The target is an HK97-gp10 family putative phage morphogenesis protein from Holdemanella.

Target sequence: MRVQIEGLAEMKKALTKKKVAVEKVASAVAKAGEKAEQTAKNLVPKDSGDLRDSIQHRFASGGKTIFIEALAKNKKGVEYAQYVEFGTKKHGDAQPFMRPAQSLGKKVLIEECKKLVETK

Starting nanobody, numbered sequentially like the target: QVQLVESGGGSVQAGGSLRLSCAASGSIFSIIAMGWYRQAPGKQRELVAAIYIGDYTNYADFVKGRFTISRDNAKNTVYLQMNSLKPEDTAVYYCKALVALSPSSVDFYDYWGQGTQVTVSS

Here is the predicted structure of the unmutated complex.
């Protein structure tokens, strides 16, 4: 399962108008990714060690796009994070960890970008 | 410092309803999750329901369809609407919150309320 951290598009006009350095924007994106990854690891069920260990953040598009991923596979080679996230008859009730992590990552990214816009 | 205050517990006849509330206060950047656990005498504490940042929910199998968790973001308050109550639902109900205290720290903190008694008589 893969989710993208959003919020940079919302801040793009303000960051461009204030001519915020690209490296500071990349730092804000990195902070959001780190916080979201840790949130997902904290929320994932404790008895899902392989799932927890497969949680990572990954940069794309030159550091402008960030994904949170949970990539653990069962014995049949099938990724199963979505069954934990949404629940099924066989896996029980939903235990969200990826979508809450995405939501926090967005909040962190917006807050860090606001600080960069206000620092002048 | 974060504090959780539960309310809404009490006694009710089987088939009745109760609404639990839990208000979080203190210096909080973000509430990652809030939820309800319960503990009957001689039993382990068990999850009842949780609501996450972004309004995603998790329910234990035994309460699905009878209980509804919700939140009021403006008040940092979570609610548990408990319908069709059974004697088996008798327990102390505890609020739990997982919080972030700042955007720049990776640390997360668990806080628990003191509990509120729910008693369902036959």
């Amino acid at each position: 399962m893969r989710v993208q951290i959003e919020g940079l598009a919302e801040m793009k006009k303000a960051l461009t108008k204030k001519k915020v350095a690209v490296e500071k924007v990349a730092s804000a994106v990195a902070k959001a990714g780190e916080k979201a990854e840790q949130t997902a690891k904290n929320l994932v069920p404790k008895d899902s060690g392989d799932l927890r260990d497969s949680i990572q953040h990954r940069f794309a598009s030159g550091g402008k796009t960030i994904f949170i991923e949970a990539l653990a596979k069962n014995k049949k080679g099938v990724e199963y994070a979505q069954y934990v996230e949404f629940g099924t008859k066989k896996h029980g009730d939903a235990q969200p960890f990826m979508r809450p992590a995405q939501s926090l990552g967005k909040k962190v990214l917006i807050e860090e970008c606001k600080k960069l816009v206000e620092t002048k | 410092q974060v504090q959780l205050v539960e309310s809404g517990g009490g006694s009710v006849q089987a088939g009745g309803s109760l609404r639990l509330s839990c208000a979080a206060s203190g210096s909080i950047f973000s509430i990652i999750a809030m939820g309800w656990y319960r503990q009957a005498p001689g039993k382990q504490r068990e999850l009842v329901a949780a609501i996450y940042i972004g309004d995603y929910t998790n329910y234990a199998d035994f309460v699905k369809g009878r209980f509804t968790i919700s939140r009021d973001n403006a008040k940092n308050t979570v609610y548990l609407q408990m319908n069709s109550l059974k004697p088996e639902d008798t327990a102390v109900y505890y609020c739990k919150a997982l919080v972030a205290l700042s955007p720049s720290s990776v640390d997360f903190y668990d806080y628990w309320g003191q509990g509120t008694q729910v008693t369902v008589s036959s």

All structures and binding effects here are computed, not measured.

## Trial 1: CDR1

Per the model, binding after F29->G/I32->D moves neither up nor down, so the starting design remains the incumbent. Glycine gives up the ring's contacts with target K107, V108 and E111. Aspartate trades nonpolar contact with target L43 and L104 for a hydrogen bond to N42. The pose shifts, and binder D55 forms a salt bridge with target K107, which may help offset the losses.

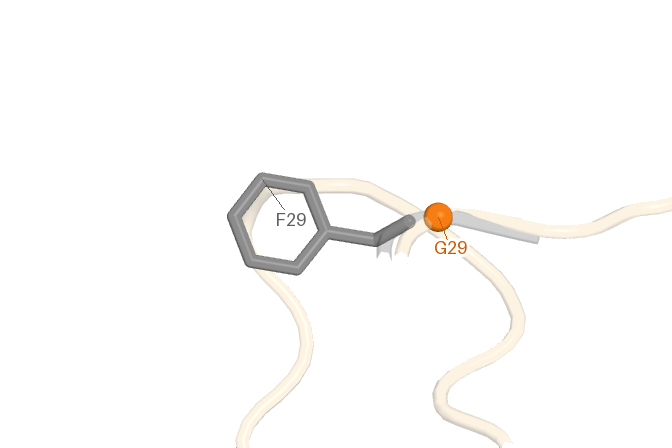
F29->G, with the old binder overlaid on the new pose and no target residue near enough to draw; close-ups show old side chains gray, new ones orange and target residues blue. Only one of the repeated predictions is pictured each time, with dashes for its possible hydrogen bonds; the text follows the consensus of the predictions, so the two can differ.

## Trial 2: CDR1 and CDR3

With S30->D/P103->M, the binder is predicted to grip the target better, and this variant becomes the incumbent. Binder S30 already lies against target K107, and aspartate adds a salt bridge. Binder P103 reaches only target E111, whereas the longer, flexible methionine also covers V108, E112 and K115 along that helix. Binder Y59 gains a backbone hydrogen bond to target D93, while F29 loses E111. Either mutation, or both, could supply the gain.

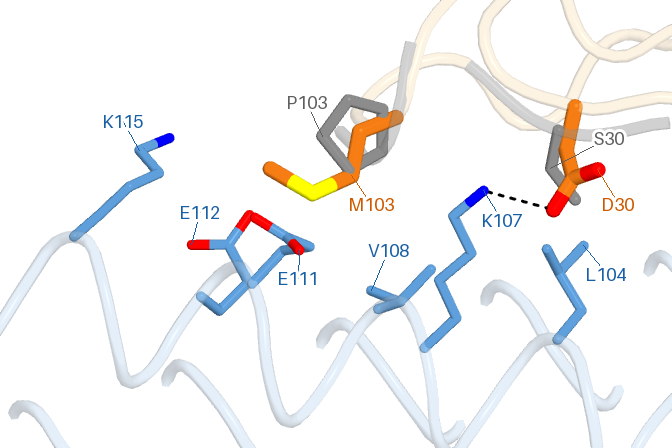
S30->D/P103->M beside target K107, V108, E111, E112 and K115.

## Trial 3: CDR2 and CDR3

Should the binder carry G54->L/L98->F, its predicted affinity will fall sharply, so the incumbent stays. Originally, binder G54 only grazes target S103, and binder L98 grazes target L43. The variant has no reliable pose from which to read contacts. Both mutations add bulk, so crowding is possible, though neither is tested alone.

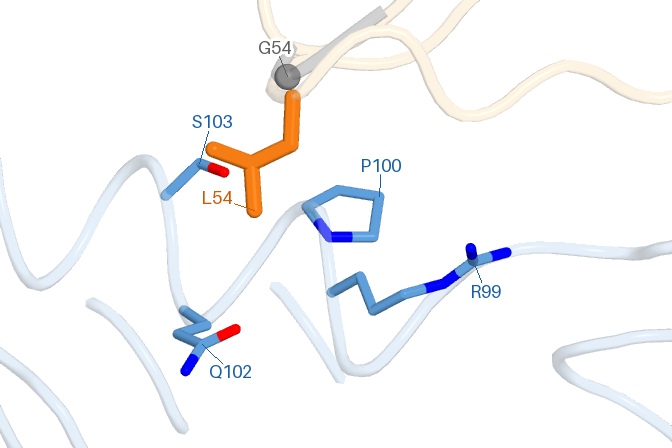
G54->L, overlaid on the incumbent's pose, near target R99, P100, Q102 and S103.

## Trial 4: All three CDRs

Modelled binding after I32->T/Y52->T/S102->D moves far downward, and the mutations are dropped. In the incumbent, binder I32 and Y52 together cover target L43, P96, P100 and L104, while binder S102 has a backbone hydrogen bond with target K35. The variant cannot be placed with confidence. Smaller, polar threonines plausibly cover that nonpolar patch poorly, but the individual effects are unresolved.

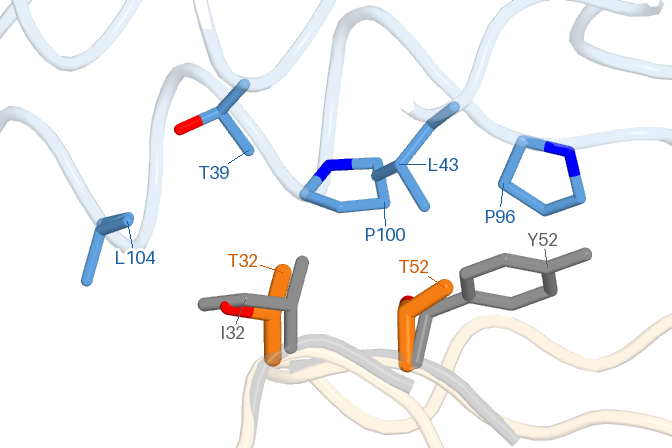
I32->T/Y52->T, overlaid on the incumbent's pose, near target L43, P96, P100 and L104.

## Trial 5: Position 29

With F29->W, the binder is expected to hold the target more tightly, giving a new incumbent. Phenylalanine rests against target K107 and V108. Tryptophan keeps these, extends to L104 and E111, and hydrogen bonds to E111. Its larger ring and NH donor appear to suit a helix face that mixes nonpolar and charged side chains.

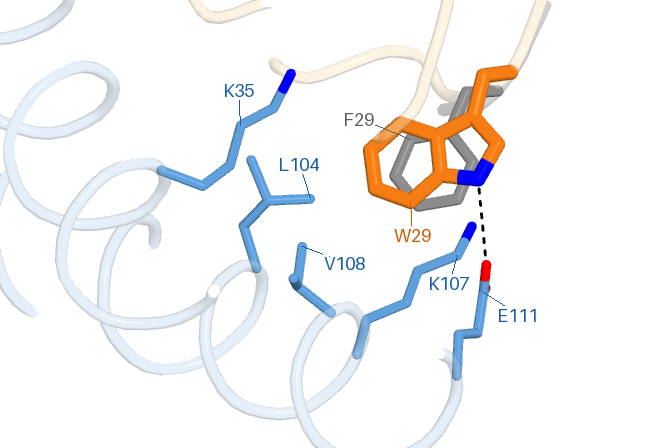
F29->W beside target L104, K107, V108 and E111.

## Trial 6: Positions 29 and 103

Should the binder carry W29->F/M103->R, its computed affinity will fall, so the incumbent stands. Returning to phenylalanine surrenders target L104 and E111, including the hydrogen bond. Arginine forms a salt bridge with target E112, but loses E111 and brings its positive charge near K115. Undoing trial 5 could explain the decline by itself, leaving arginine's own effect uncertain.

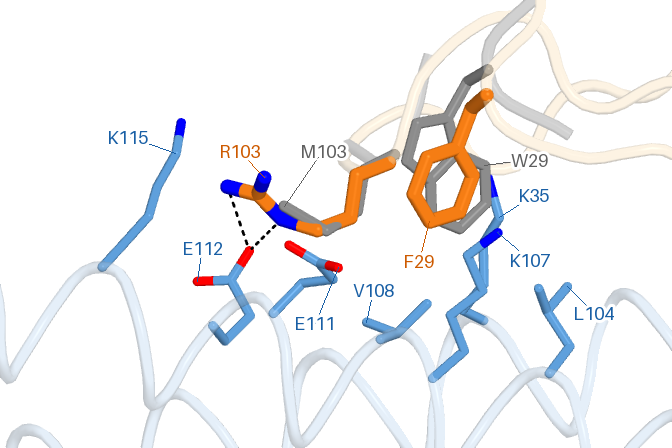
W29->F/M103->R beside target L104, K107, V108, E111, E112 and K115.

## Trial 7: Position 52

Per the model, binding after Y52->D drops far below that of the incumbent, which is retained. This CDR2 tyrosine lies against target L43, P96 and P100, and without it no dependable pose emerges. Here a single mutation is responsible. The likely reason is that aspartate removes a broad ring and puts a charge against nonpolar side chains that cannot compensate for its lost water.

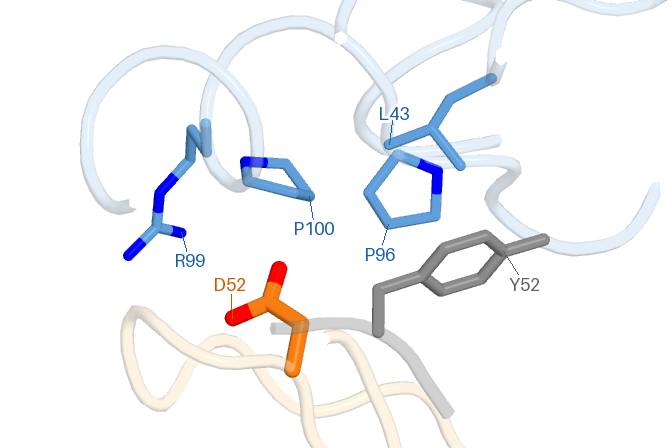
Y52->D near target L43, P96, R99 and P100.

## Trial 8: Positions 56 and 108

With Y56->W/F108->Y, the predicted grip is much weaker, and neither mutation is kept. In the incumbent, binder Y56 covers target P96, R99 and P100, and binder F108 sits among target K35, Q38, T39, N42 and L104. The variant's placement is uncertain. Both residues remain aromatic but grow, so one or both sites may lack room.

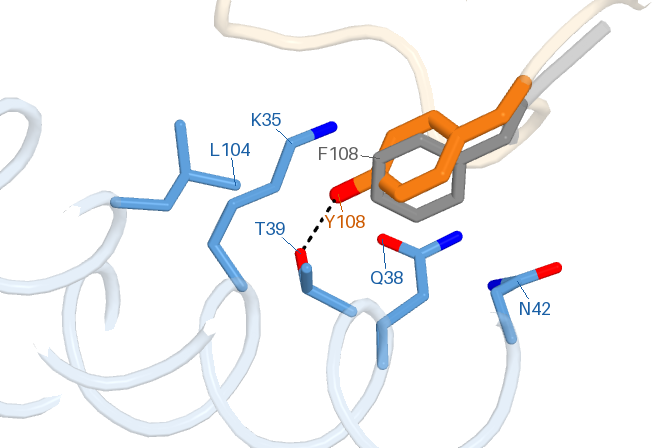
F108->Y near target K35, Q38, T39, N42 and L104.

## Trial 9: Position 57

Should the binder carry T57->H, its predicted affinity will hold steady, and the incumbent is unchanged. Threonine and histidine alike only brush target D93, A94 and P96. This CDR2 side chain seems too peripheral to matter much.

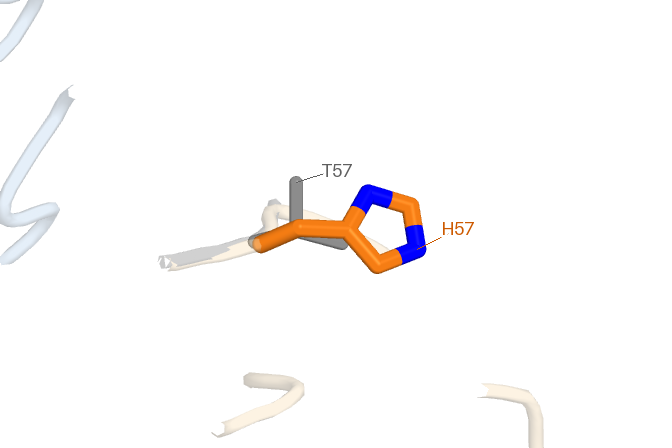
T57->H, with no target residue close enough to draw.

## Trial 10: Positions 56 and 103

Computed binding after Y56->Q/M103->H moves downward, leaving the incumbent in place. Glutamine preserves tyrosine's contacts with target P96, R99 and P100. Histidine hydrogen bonds to target E112 and K115, but abandons methionine's contacts with V108 and E111. The new bonds may not repay that lost coverage, although glutamine could also contribute.

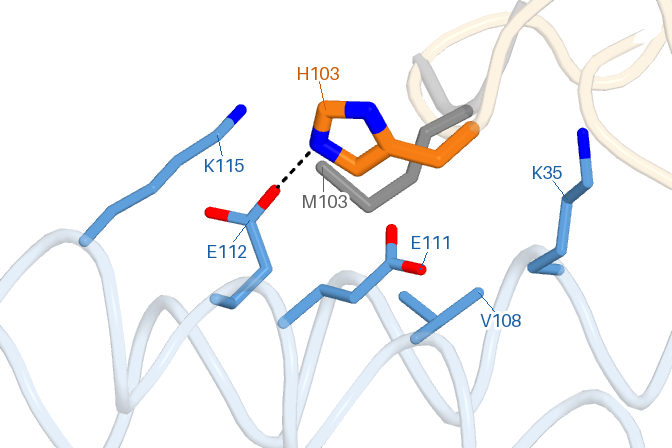
M103->H beside target V108, E111, E112 and K115.

## Trial 11: Positions 52 and 56

With Y52->D/Y56->N, the binder is modelled to grip far more weakly, and the pair is discarded. The rings covering target L43, P96, R99 and P100 give way to short polar groups, and no trustworthy pose results. Aspartate alone does this in trial 7, so we learn little about asparagine.

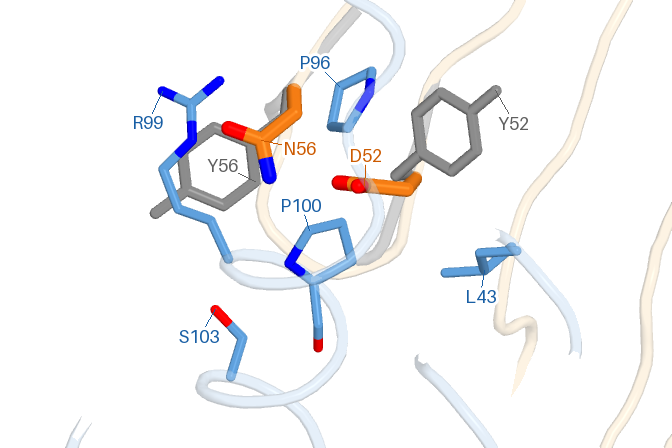
Y52->D/Y56->N, overlaid on the incumbent's pose, near target L43, P96, R99 and P100.

## Trial 12: Positions 56 and 105

Should the binder carry Y56->L/S105->E, its expected affinity will fall, so the incumbent stays. Leucine keeps target R99 and P100 but loses P96. Glutamate retains serine's backbone hydrogen bond with target K35 without forming a salt bridge. Elsewhere, binder Y52 loses target L43, binder Y59 and S102 lose their hydrogen bonds, and binder D61 approaches the like-charged target D93. These scattered changes may outweigh small gains at target A94 and S103.

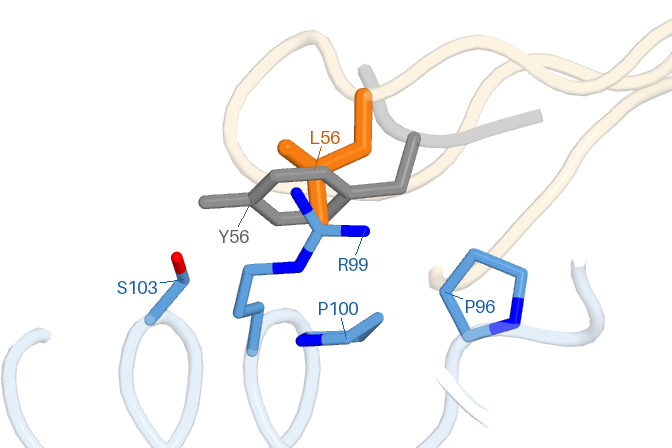
Y56->L beside target P96, R99, P100 and S103.

## Trial 13: Positions 53, 106 and 108

Per the model, binding after I53->V/V106->G/F108->D moves upward, and this variant becomes the incumbent. Valine keeps isoleucine's contacts with target P100 and L104 and adds S103, while glycine gives up target Q38. Aspartate replaces the ring's broad contact with a salt bridge to target K35 and a hydrogen bond to N42. Binder S104 also takes over from S105 in bonding to K35 through the backbone. Matching this polar patch plausibly helps, but aspartate is not tested alone.

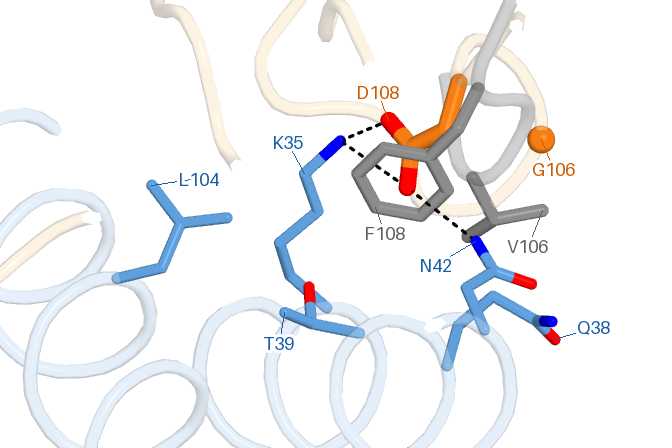
V106->G/F108->D beside target K35, Q38, T39, N42 and L104.

## Trial 14: Positions 54, 59 and 98

With G54->L/Y59->F/L98->T, the predicted hold on the target is far poorer, and the incumbent remains. Before mutation, binder G54 skims target S103, binder Y59 has a backbone hydrogen bond with target D93, and binder L98 meets target L43. The variant has no convincing pose. Leucine at 54 is shared with trial 3, which makes it a suspect, but position 98 changes both times too.

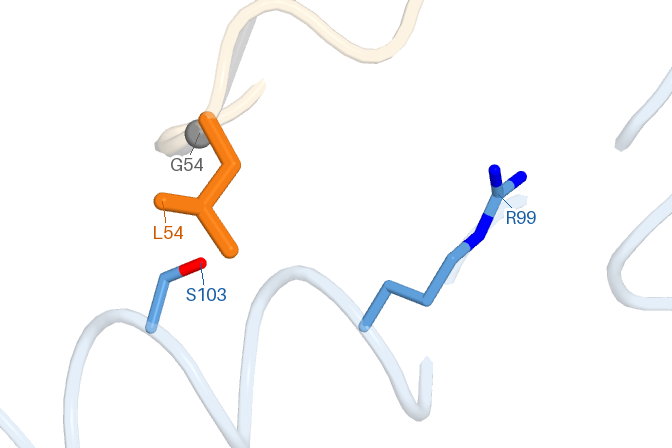
G54->L, overlaid on the incumbent's pose, near target R99 and S103.

## Trial 15: The ring at 52

Should the binder carry Y52->F, its modelled affinity will stay about level, so tyrosine is kept. Phenylalanine meets the same target residues, L43, P96 and P100, although binder M103 loses target E112. Read alongside trial 7, this suggests that the ring matters and the hydroxyl is dispensable.

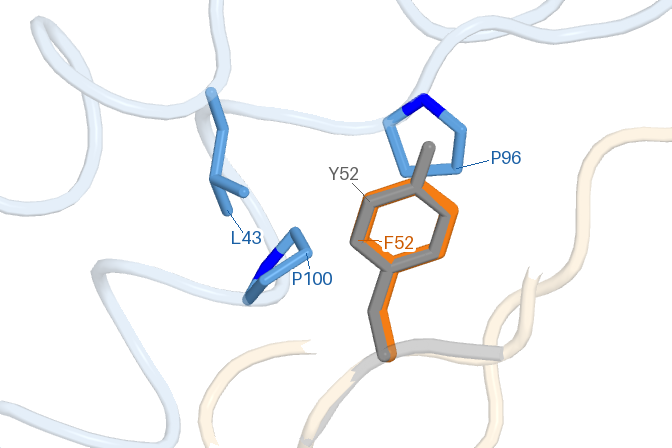
Y52->F beside target L43, P96 and P100.

## Trial 16: Position 53

Predicted binding after V53->I moves neither up nor down, and the incumbent keeps valine. Both branched side chains contact target P100, S103 and L104. This reversal suggests that the gain in trial 13 comes mainly from binder position 106, 108 or both.

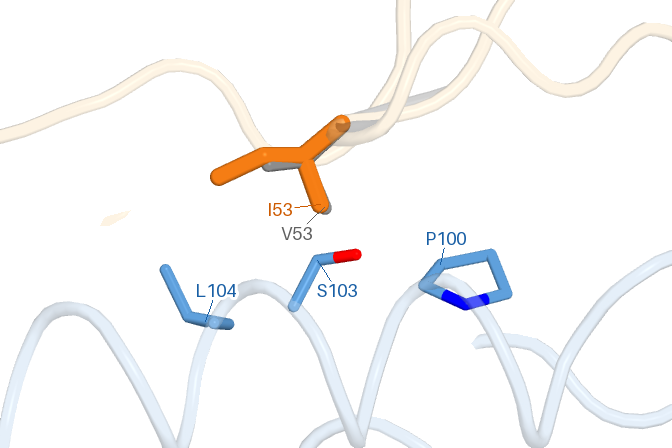
V53->I beside target P100, S103 and L104.

## Trial 17: Positions 56, 59 and 105

With Y56->V/Y59->M/S105->T, the binder is predicted to grip about as well as before, so the incumbent stands. Valine keeps target P96 and R99 but loses P100. Methionine loses the backbone hydrogen bond to target D93, and threonine touches target E34 and Q38 as serine does. The contacts do not explain why these losses cost so little, but a ring at 56 appears not to be essential.

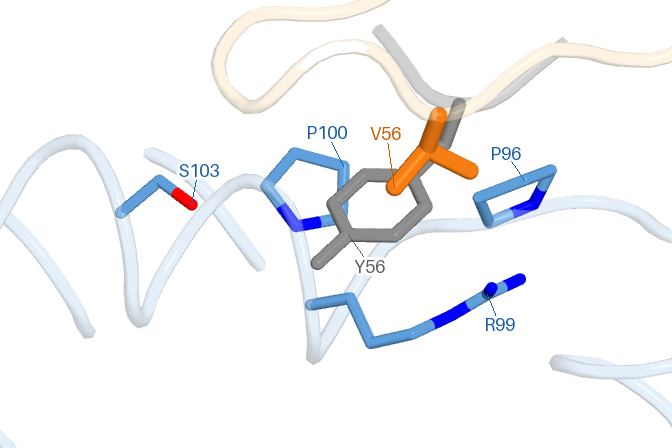
Y56->V beside target P96, R99, P100 and S103.

## The resulting design

The best design is the one from trial 13, carrying F29->W/S30->D/I53->V/P103->M/V106->G/F108->D relative to the start. Its modelled interface is confident, and its predicted binding is far better than the starting nanobody's.

Final sequence: QVQLVESGGGSVQAGGSLRLSCAASGSIWDIIAMGWYRQAPGKQRELVAAIYVGDYTNYADFVKGRFTISRDNAKNTVYLQMNSLKPEDTAVYYCKALVALSMSSGDDYDYWGQGTQVTVSS

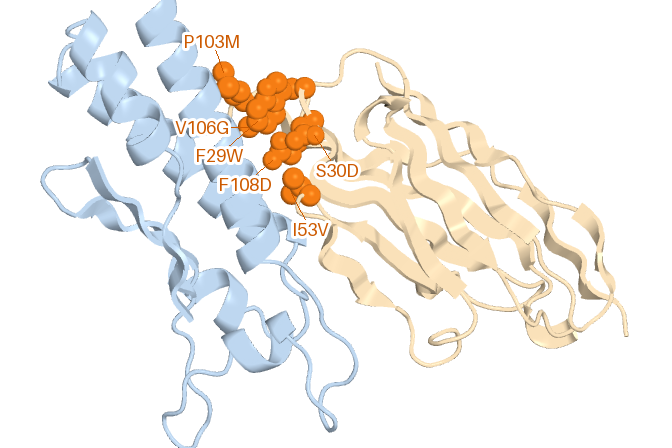
The final complex, with the target pale blue, the binder pale orange and side chains that differ from the start as orange spheres.

## What this target wants

The predictions favor nonpolar cover over target L43, P96, P100 and L104. Binder position 52 wants an aromatic ring, either tyrosine or phenylalanine, with valine or isoleucine beside it at 53. Binder I32, Y56 and L98 complete this cover, though 32 and 56 each tolerate a substitution in combination with others.

Along the target helix from K107 to K115, the predictions favor tryptophan at binder position 29, the only gain traced to a single mutation. They also favor aspartate at 30, facing target K107, together with methionine at 103. At target K35 and N42, they favor aspartate at binder 108, introduced with glycine at 106, alongside backbone hydrogen bonds between CDR3 and K35.

The clearest thing to avoid is aspartate at binder 52. With less certainty, since these mutations come only in combinations, the predictions disfavor leucine at 54, replacing L98, enlarging the rings at 56 and 108, and exchanging M103 for arginine or histidine.